# A nanobody against a bacterial EthD domain-containing protein

Target, an EthD domain-containing protein: MKKGSIKVSVIYPNSEGKKFDMDYYCHKHVPMVGSLLGDALKAATVEMGIGGGAPGSSAPYAGMGNMYFNSVEEFENAFGPNAHEIMGDLPNFTDIEPIIQVSEVMI

Starting nanobody, numbered sequentially along the chain: EVQLVESGGGQVETGGSLRLSCQASGSIAGFLLLAWFRQRPGKEREFVATILGPAGWPTYGSSVKGRFTISRDNAKSTVYLQMNSLKPEDTAVYYCYAWNIKEESWGQGTQVTVSS

A model of the two together, with the target as the first chain:
């Protein structure tokens, strides 16, 4: 994504005993989000955690979803009306409370 | 299960102000999404305002942006909706909503009526 784009990261911390259904996330949840957000959503990626920063260490995050928008206003206008529906689907694939960050792309 | 009870509704003239409160029966500090929705006469329930995340990212529906302000007071377990410059089309039942991964709750609603 180009400098000045807005990235919304949805991060699922990896912890003992928590569940994260990556198949549902990739094939059900993320497509639903794309449909709801429409043209405001410029790009999306999903990552599965495979390791930490130290050799042999576990990933701090089980999974991450990233959404890209042209502006904070476009994100807000698309997400606000759909927020309860999007967030309401999370229990279908996880019991992990997500961390959400809105960032500006600098390079 | 957290119970949500709205208050502060009532009748007000066009151009007036009201402040809605949504009192939770328990802590709201752990709720990632807090919101207000409304249902206008003969219409489907529609989005009014949200607060997302611990930093409190507010978003607003286009018809209320600039006039309404959502806020939270975790110490009082309360969500607010400050409504200024009210118009007759703001007449609706207003519902409070709270969500985290473990629970989802809706309030019973409070009526706001804006007279011409």
């Amino acid at each position: 994504m180009k400098k000045g784009s807005i990235k919304v990261s949805v991060i699922y911390p990896n912890s003992e005993g928590k569940k994260f259904d990556m198949d549902y996330y990739c094939h059900k949840h993320v497509p639903m989000v794309g449909s709801l957000l429409g043209d405001a959503l410029k790009a999306a990626t999903v990552e599965m955690g495979i390791g930490g920063g130290a050799p042999g260490s576990s990933a701090p995050y089980a999974g991450m979803g990233n959404m890209y928008f042209n502006s904070v206003e476009e994100f807000e206008n698309a997400f606000g009306p759909n927020a309860h529906e999007i967030m309401g689907d999370l229990p279908n694939f996880t019991d992990i409370e997500p961390i959400i960050q809105v960032s500006e792309v600098m390079i | 299960e957290v119970q949500l009870v709205e208050s502060g509704g009532g009748q007000v003239e066009t151009g007036g102000s009201l402040r809605l409160s949504c009192q939770a029966s328990g802590s709201i500090a752990g709720f990632l999404l807090l919101a207000w929705f409304r249902q206008r006469p003969g219409k489907e329930r529609e989005f009014v305002a949200t607060i997302l995340g611990p930093a409190g990212w507010p978003t607003y529906g286009s018809s209320v942006k600039g006039r309404f302000t959502i806020s939270r007071d975790n110490a009082k377990s309360t969500v607010y909706l400050q409504m200024n410059s009210l118009k007759p089309e703001d007449t609706a039942v207003y519902y409070c909503y709270a969500w985290n991964i473990k629970e989802e709750s809706w309030g019973q609603g409070t009526q706001v009526t804006v007279s011409s």

All structures and effects described here are predictions, and none rests on a binding measurement.

## CDR2 and CDR1 at the target surface

The first mutant carries L52G in the nanobody's CDR2, where leucine rests against target F79 and I100. The swap is expected to reduce affinity sharply. No reliable binding pose emerges, probably because glycine leaves this hydrophobic patch unfilled.

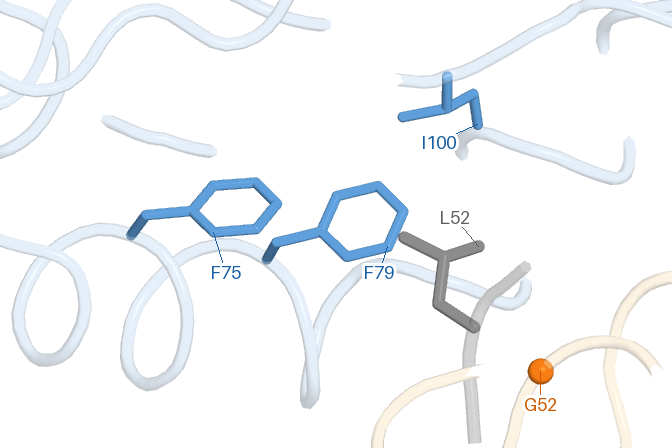
L52G near target F75, F79 and I100, with the old side chain gray, the new one orange and target residues blue. Each close-up shows one of several predicted models, with close polar atoms joined by dashes; some don't hold up in repeat predictions, and the text doesn't count them.

G30N replaces a CDR1 glycine that only grazes target E97. Predicted binding is essentially unchanged. Asparagine stays just as marginal, apparently too peripheral to matter, and the starting design remains the current lead.

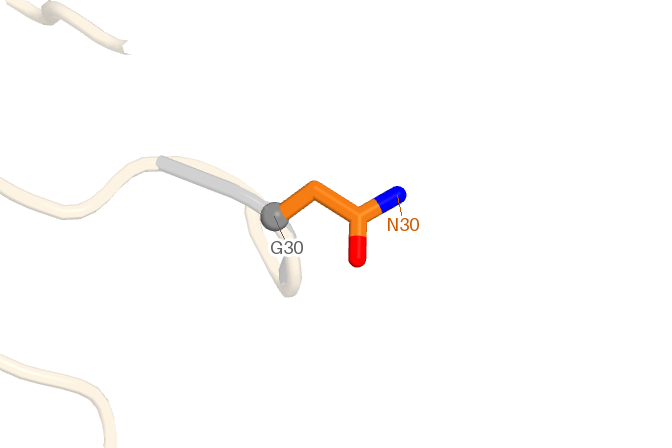
The G30N swap, with no target residue near enough to be drawn.

T59G removes a CDR2 threonine that lies against target E76. The modelled interface improves, and this mutant becomes the current lead. Glycine scarcely reaches E76, but binder K65 gains a hydrogen bond to target N77. Losing the side chain may let the neighboring framework settle against this target helix.

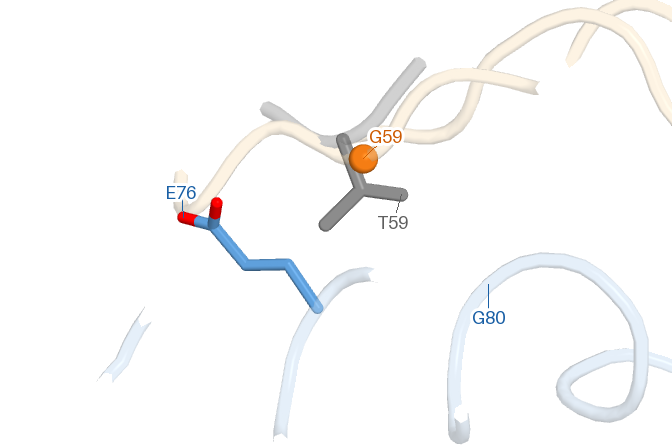
T59G with target E76 and G80.

## CDR1 and CDR3 side chains facing M87 and L90

In CDR1, L33I alters a leucine that contacts target A83 and M87. The swap is computed to be unfavorable. Isoleucine meets F79 and M87 instead. Binder W57 and K65 gain polar contacts with target E76, but binder L32 loses M87, L52 loses F79, and the K65 bond to N77 disappears. Branching next to the backbone may disturb the surrounding packing.

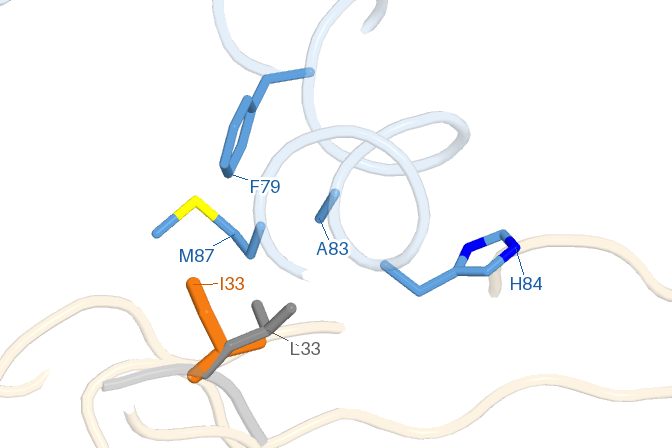
L33I with target F79, A83, H84 and M87.

I101V shortens a CDR3 isoleucine that nestles among target L90, P91, D95, I96 and E97 and forms a backbone hydrogen bond to E97. Predicted binding is greatly reduced, and the complex cannot be modelled with confidence. Valine lacks just one carbon, which suggests that this site needs a very close fit.

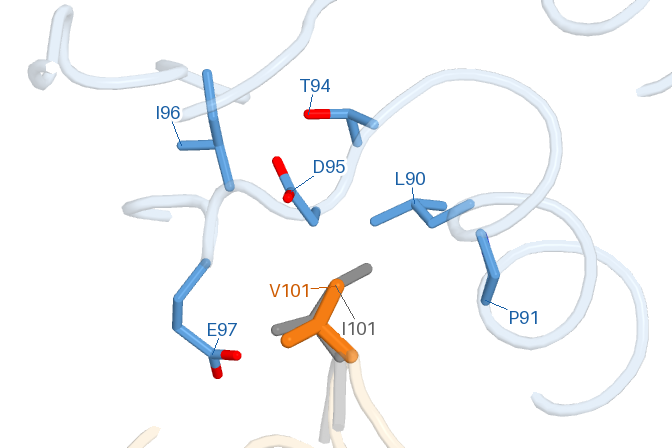
I101V with target L90, P91, T94, D95, I96 and E97.

## The helices bearing E76 and H84

P58N exchanges a CDR2 proline that is only just in contact with target E76. The modelled interface deteriorates. Asparagine is equally remote from E76, so the contacts offer no explanation.

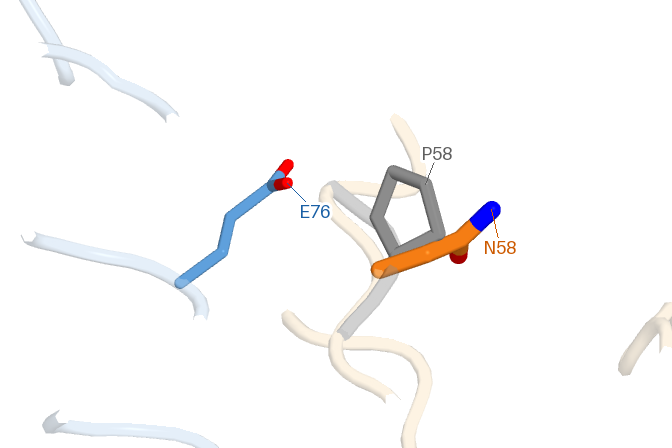
P58N beside target E76.

The neighboring binder tryptophan, which covers target V72 and V102, is changed in W57F. The swap is computed to be about neutral and is not retained. Phenylalanine covers both valines too, so a smaller aromatic ring seems sufficient.

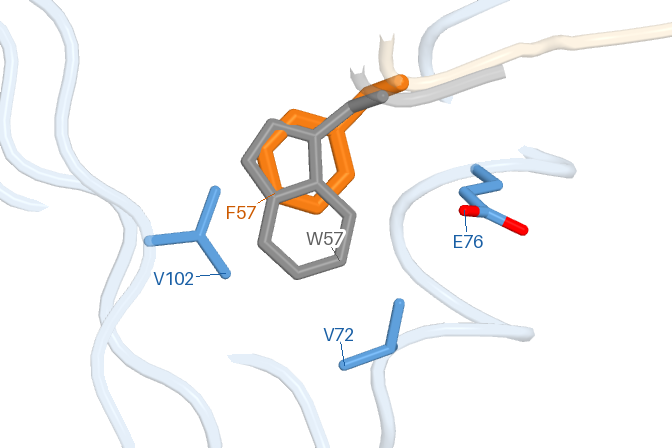
W57F with target V72, E76 and V102.

At the base of CDR3, Y97W enlarges a tyrosine that leans on target H84. This is expected to reduce affinity. Tryptophan keeps the H84 contact, and binder W57 gains one with target E76. Neither accounts for the decline, though the larger ring may fit less comfortably.

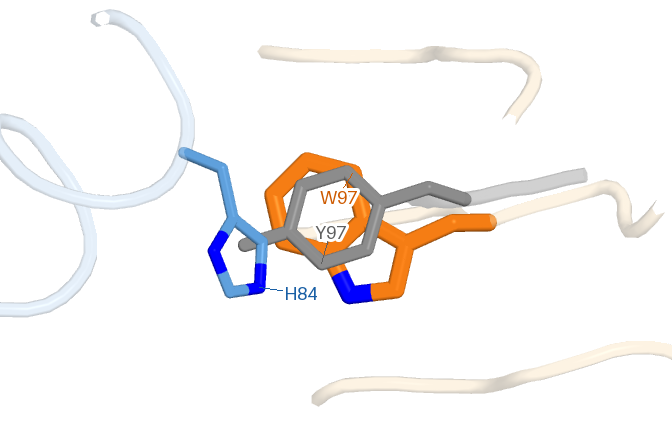
Y97W beside target H84.

P58I returns to the proline on the fringe of target E76. Predicted binding is reduced. Isoleucine hardly touches E76 either, so any cost may lie in the loop's own conformation.

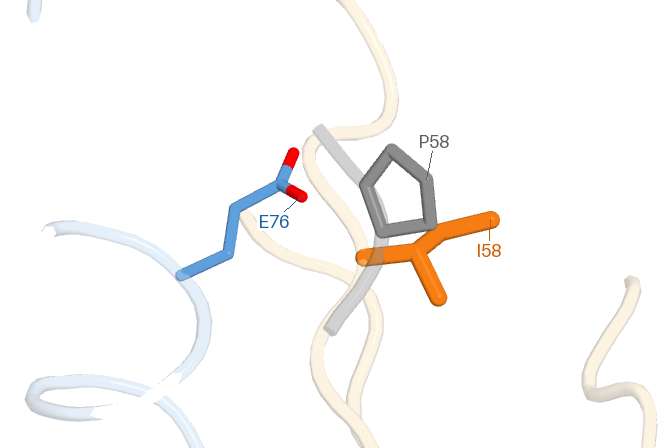
P58I beside target E76.

## Around target E97 and M87

L32S puts a small polar residue in place of a CDR1 leucine that contacts target M87, P98 and I100. The swap is expected to enhance affinity, and the mutant, which also carries G59, becomes the current lead. Serine hydrogen-bonds to target E97, while binder W57 gains contact with target F75. A hydroxyl beside the glutamate appears to be worth more than the lost hydrophobic packing.

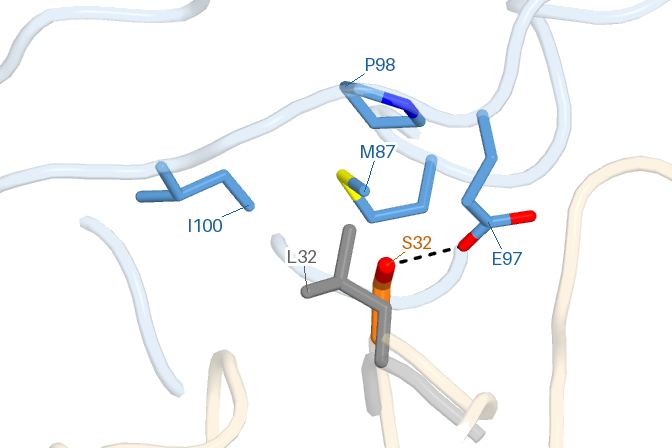
L32S with target M87, E97, P98 and I100.

In CDR3, N100Y replaces an asparagine that merely brushes target E97. The modelled interface deteriorates markedly. Tyrosine adds no real contact, and binder W57 loses target F75. These changes hardly explain so large an effect, but the bulky ring might disturb the loop between binder W99 and I101.

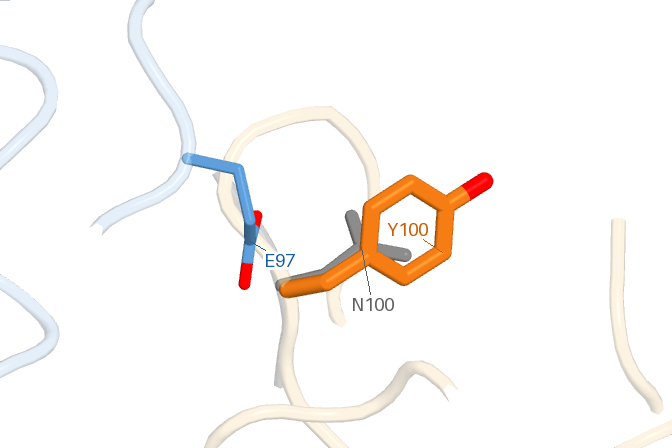
N100Y beside target E97.

S32I exchanges the binder serine that hydrogen-bonds to target E97. The swap is computed to be strongly unfavorable. Isoleucine lies against E97 and P98 but has no hydroxyl to offer. Since serine also outperforms leucine, this site probably prefers a small hydrogen-bond donor to a hydrophobic group.

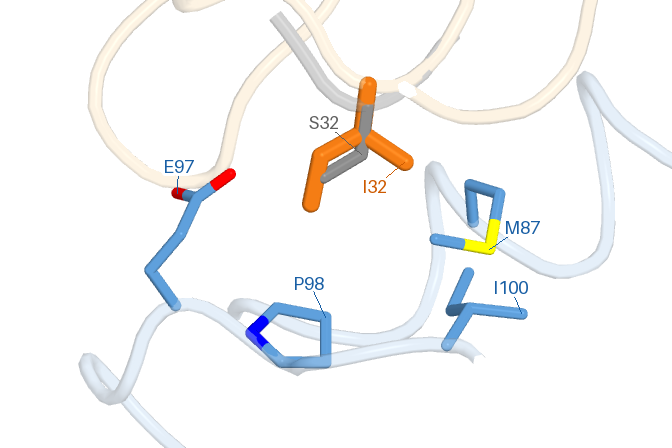
S32I with target M87, E97, P98 and I100.

L33V trims the CDR1 leucine, which in the current lead touches target A83, H84 and M87. Predicted binding is reduced. Valine keeps only M87, and binder L52, W57 and K65 lose their contacts with target I100, F75 and N77, respectively. Both valine and isoleucine branch next to the backbone, and leucine's shape seems better suited to reaching across this helix.

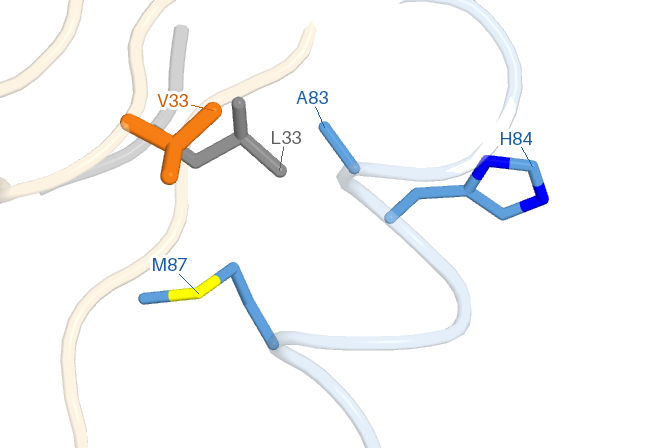
L33V with target A83, H84 and M87.

## CDR2 and CDR3 at opposite sides of the interface

P58L replaces the CDR2 proline, which now rests against target E76. Predicted binding is improved, and this mutant takes over as the current lead. Leucine itself makes little contact, but the backbone of binder Y60 gains a hydrogen bond to E76, while K65 loses its bond to target N77. The benefit is probably indirect, through backbone positioning. Asparagine and isoleucine, tested before L32S was in place, bring no such benefit, so neither proline removal nor hydrophobicity is an evident explanation alone.

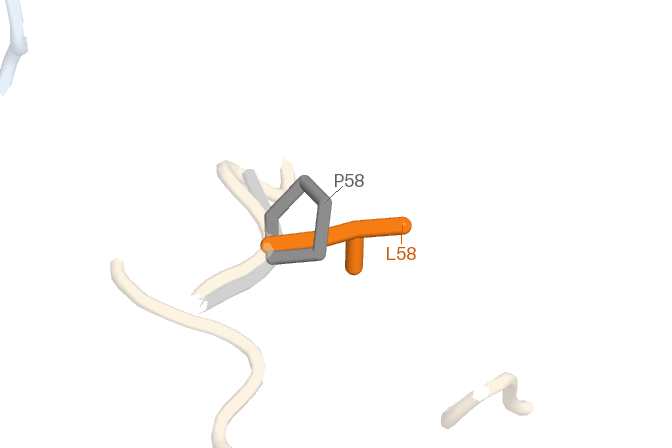
P58L, with the old binder superimposed on the new pose and no target residue close enough to be drawn.

I101Y introduces an aromatic ring where the CDR3 isoleucine contacts target L90, P91 and T94 through E97 and makes its backbone hydrogen bond to E97. A large loss of affinity is expected. The model finds no dependable pose, most likely because tyrosine is too large for the site.

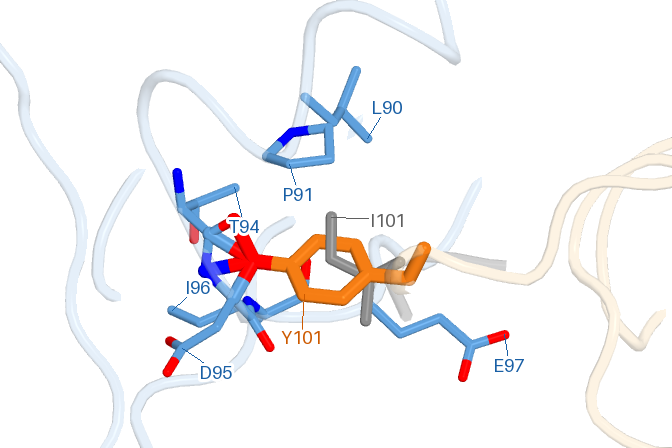
I101Y with target L90, P91, T94, D95, I96 and E97.

I101L replaces the same isoleucine, with the same contacts, by its isomer. The modelled interface deteriorates severely. Leucine keeps most of the packing but loses target T94 and the backbone bond to E97, and binder W99 loses target P98. Together with the valine and tyrosine mutants, this suggests that both the size and the branching of isoleucine matter.

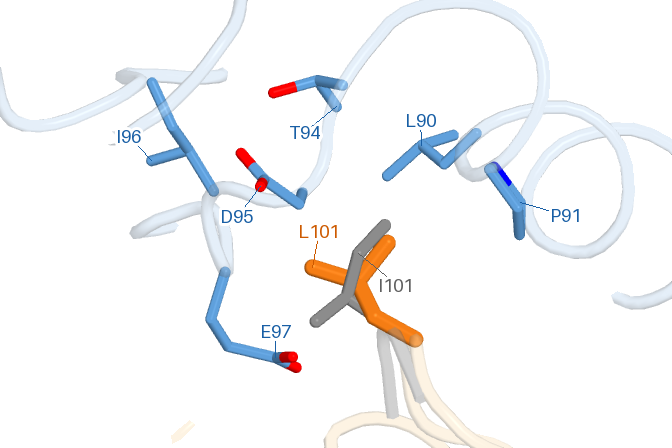
I101L with target L90, P91, T94, D95, I96 and E97.

L52F enlarges the CDR2 leucine, now seated against target F75, F79 and I100. The swap is computed to be highly unfavorable. Phenylalanine trades F75 for M87, and binder L33 and F37 gain contact with target H84. However, target E76 loses both its hydrogen bond to binder Y60 and a salt bridge that the current lead makes through K65, and binder W99 loses target P98. The ring probably shifts the nanobody, so this patch appears to tolerate neither added bulk nor the gap left by glycine.

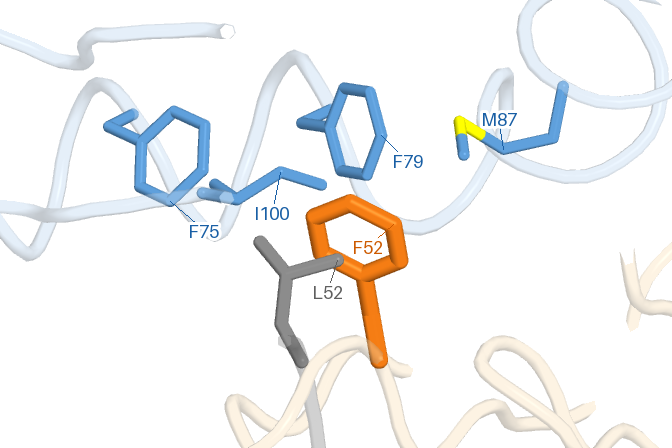
L52F with target F75, F79, M87 and I100.

## The interface as a whole

The best design combines T59G, L32S and P58L. Its complex is modelled with confidence, and its predicted binding is greatly improved over that of the starting nanobody.

Final sequence: EVQLVESGGGQVETGGSLRLSCQASGSIAGFSLLAWFRQRPGKEREFVATILGPAGWLGYGSSVKGRFTISRDNAKSTVYLQMNSLKPEDTAVYYCYAWNIKEESWGQGTQVTVSS

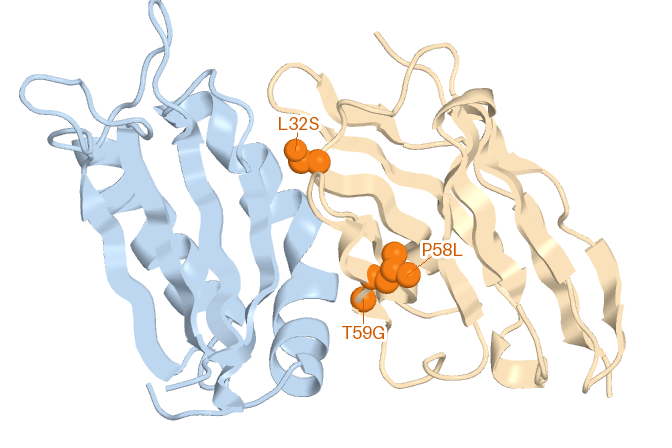
The whole final complex, with the target pale blue, the binder pale orange and side chains that differ from the start as orange spheres.

The predictions favor closely fitted aliphatic side chains at three binder positions: I101 among target L90, P91 and T94 through E97, L52 on target F75, F79 and I100, and L33 on target A83 and M87. Aromatic residues surround them. Position 57 accepts tryptophan or phenylalanine over target V72 and V102, and tyrosine is preferred to tryptophan at position 97 against target H84. Binder W99, which is not varied, lies on target M87, L90 and P98 and hydrogen-bonds to the M87 backbone.

Two target glutamates provide polar anchors in the model. E97 pairs with a small hydroxyl-bearing residue at binder position 32 and with the backbone of I101. E76 pairs with the binder's Y60 backbone and K65, an arrangement seen with leucine at 58 and glycine at 59.

The predictions argue against shrinking, enlarging or rebranching the three fitted aliphatic residues. They also disfavor a bulky hydrophobic group at binder position 32, tyrosine at 100, and asparagine or isoleucine at 58.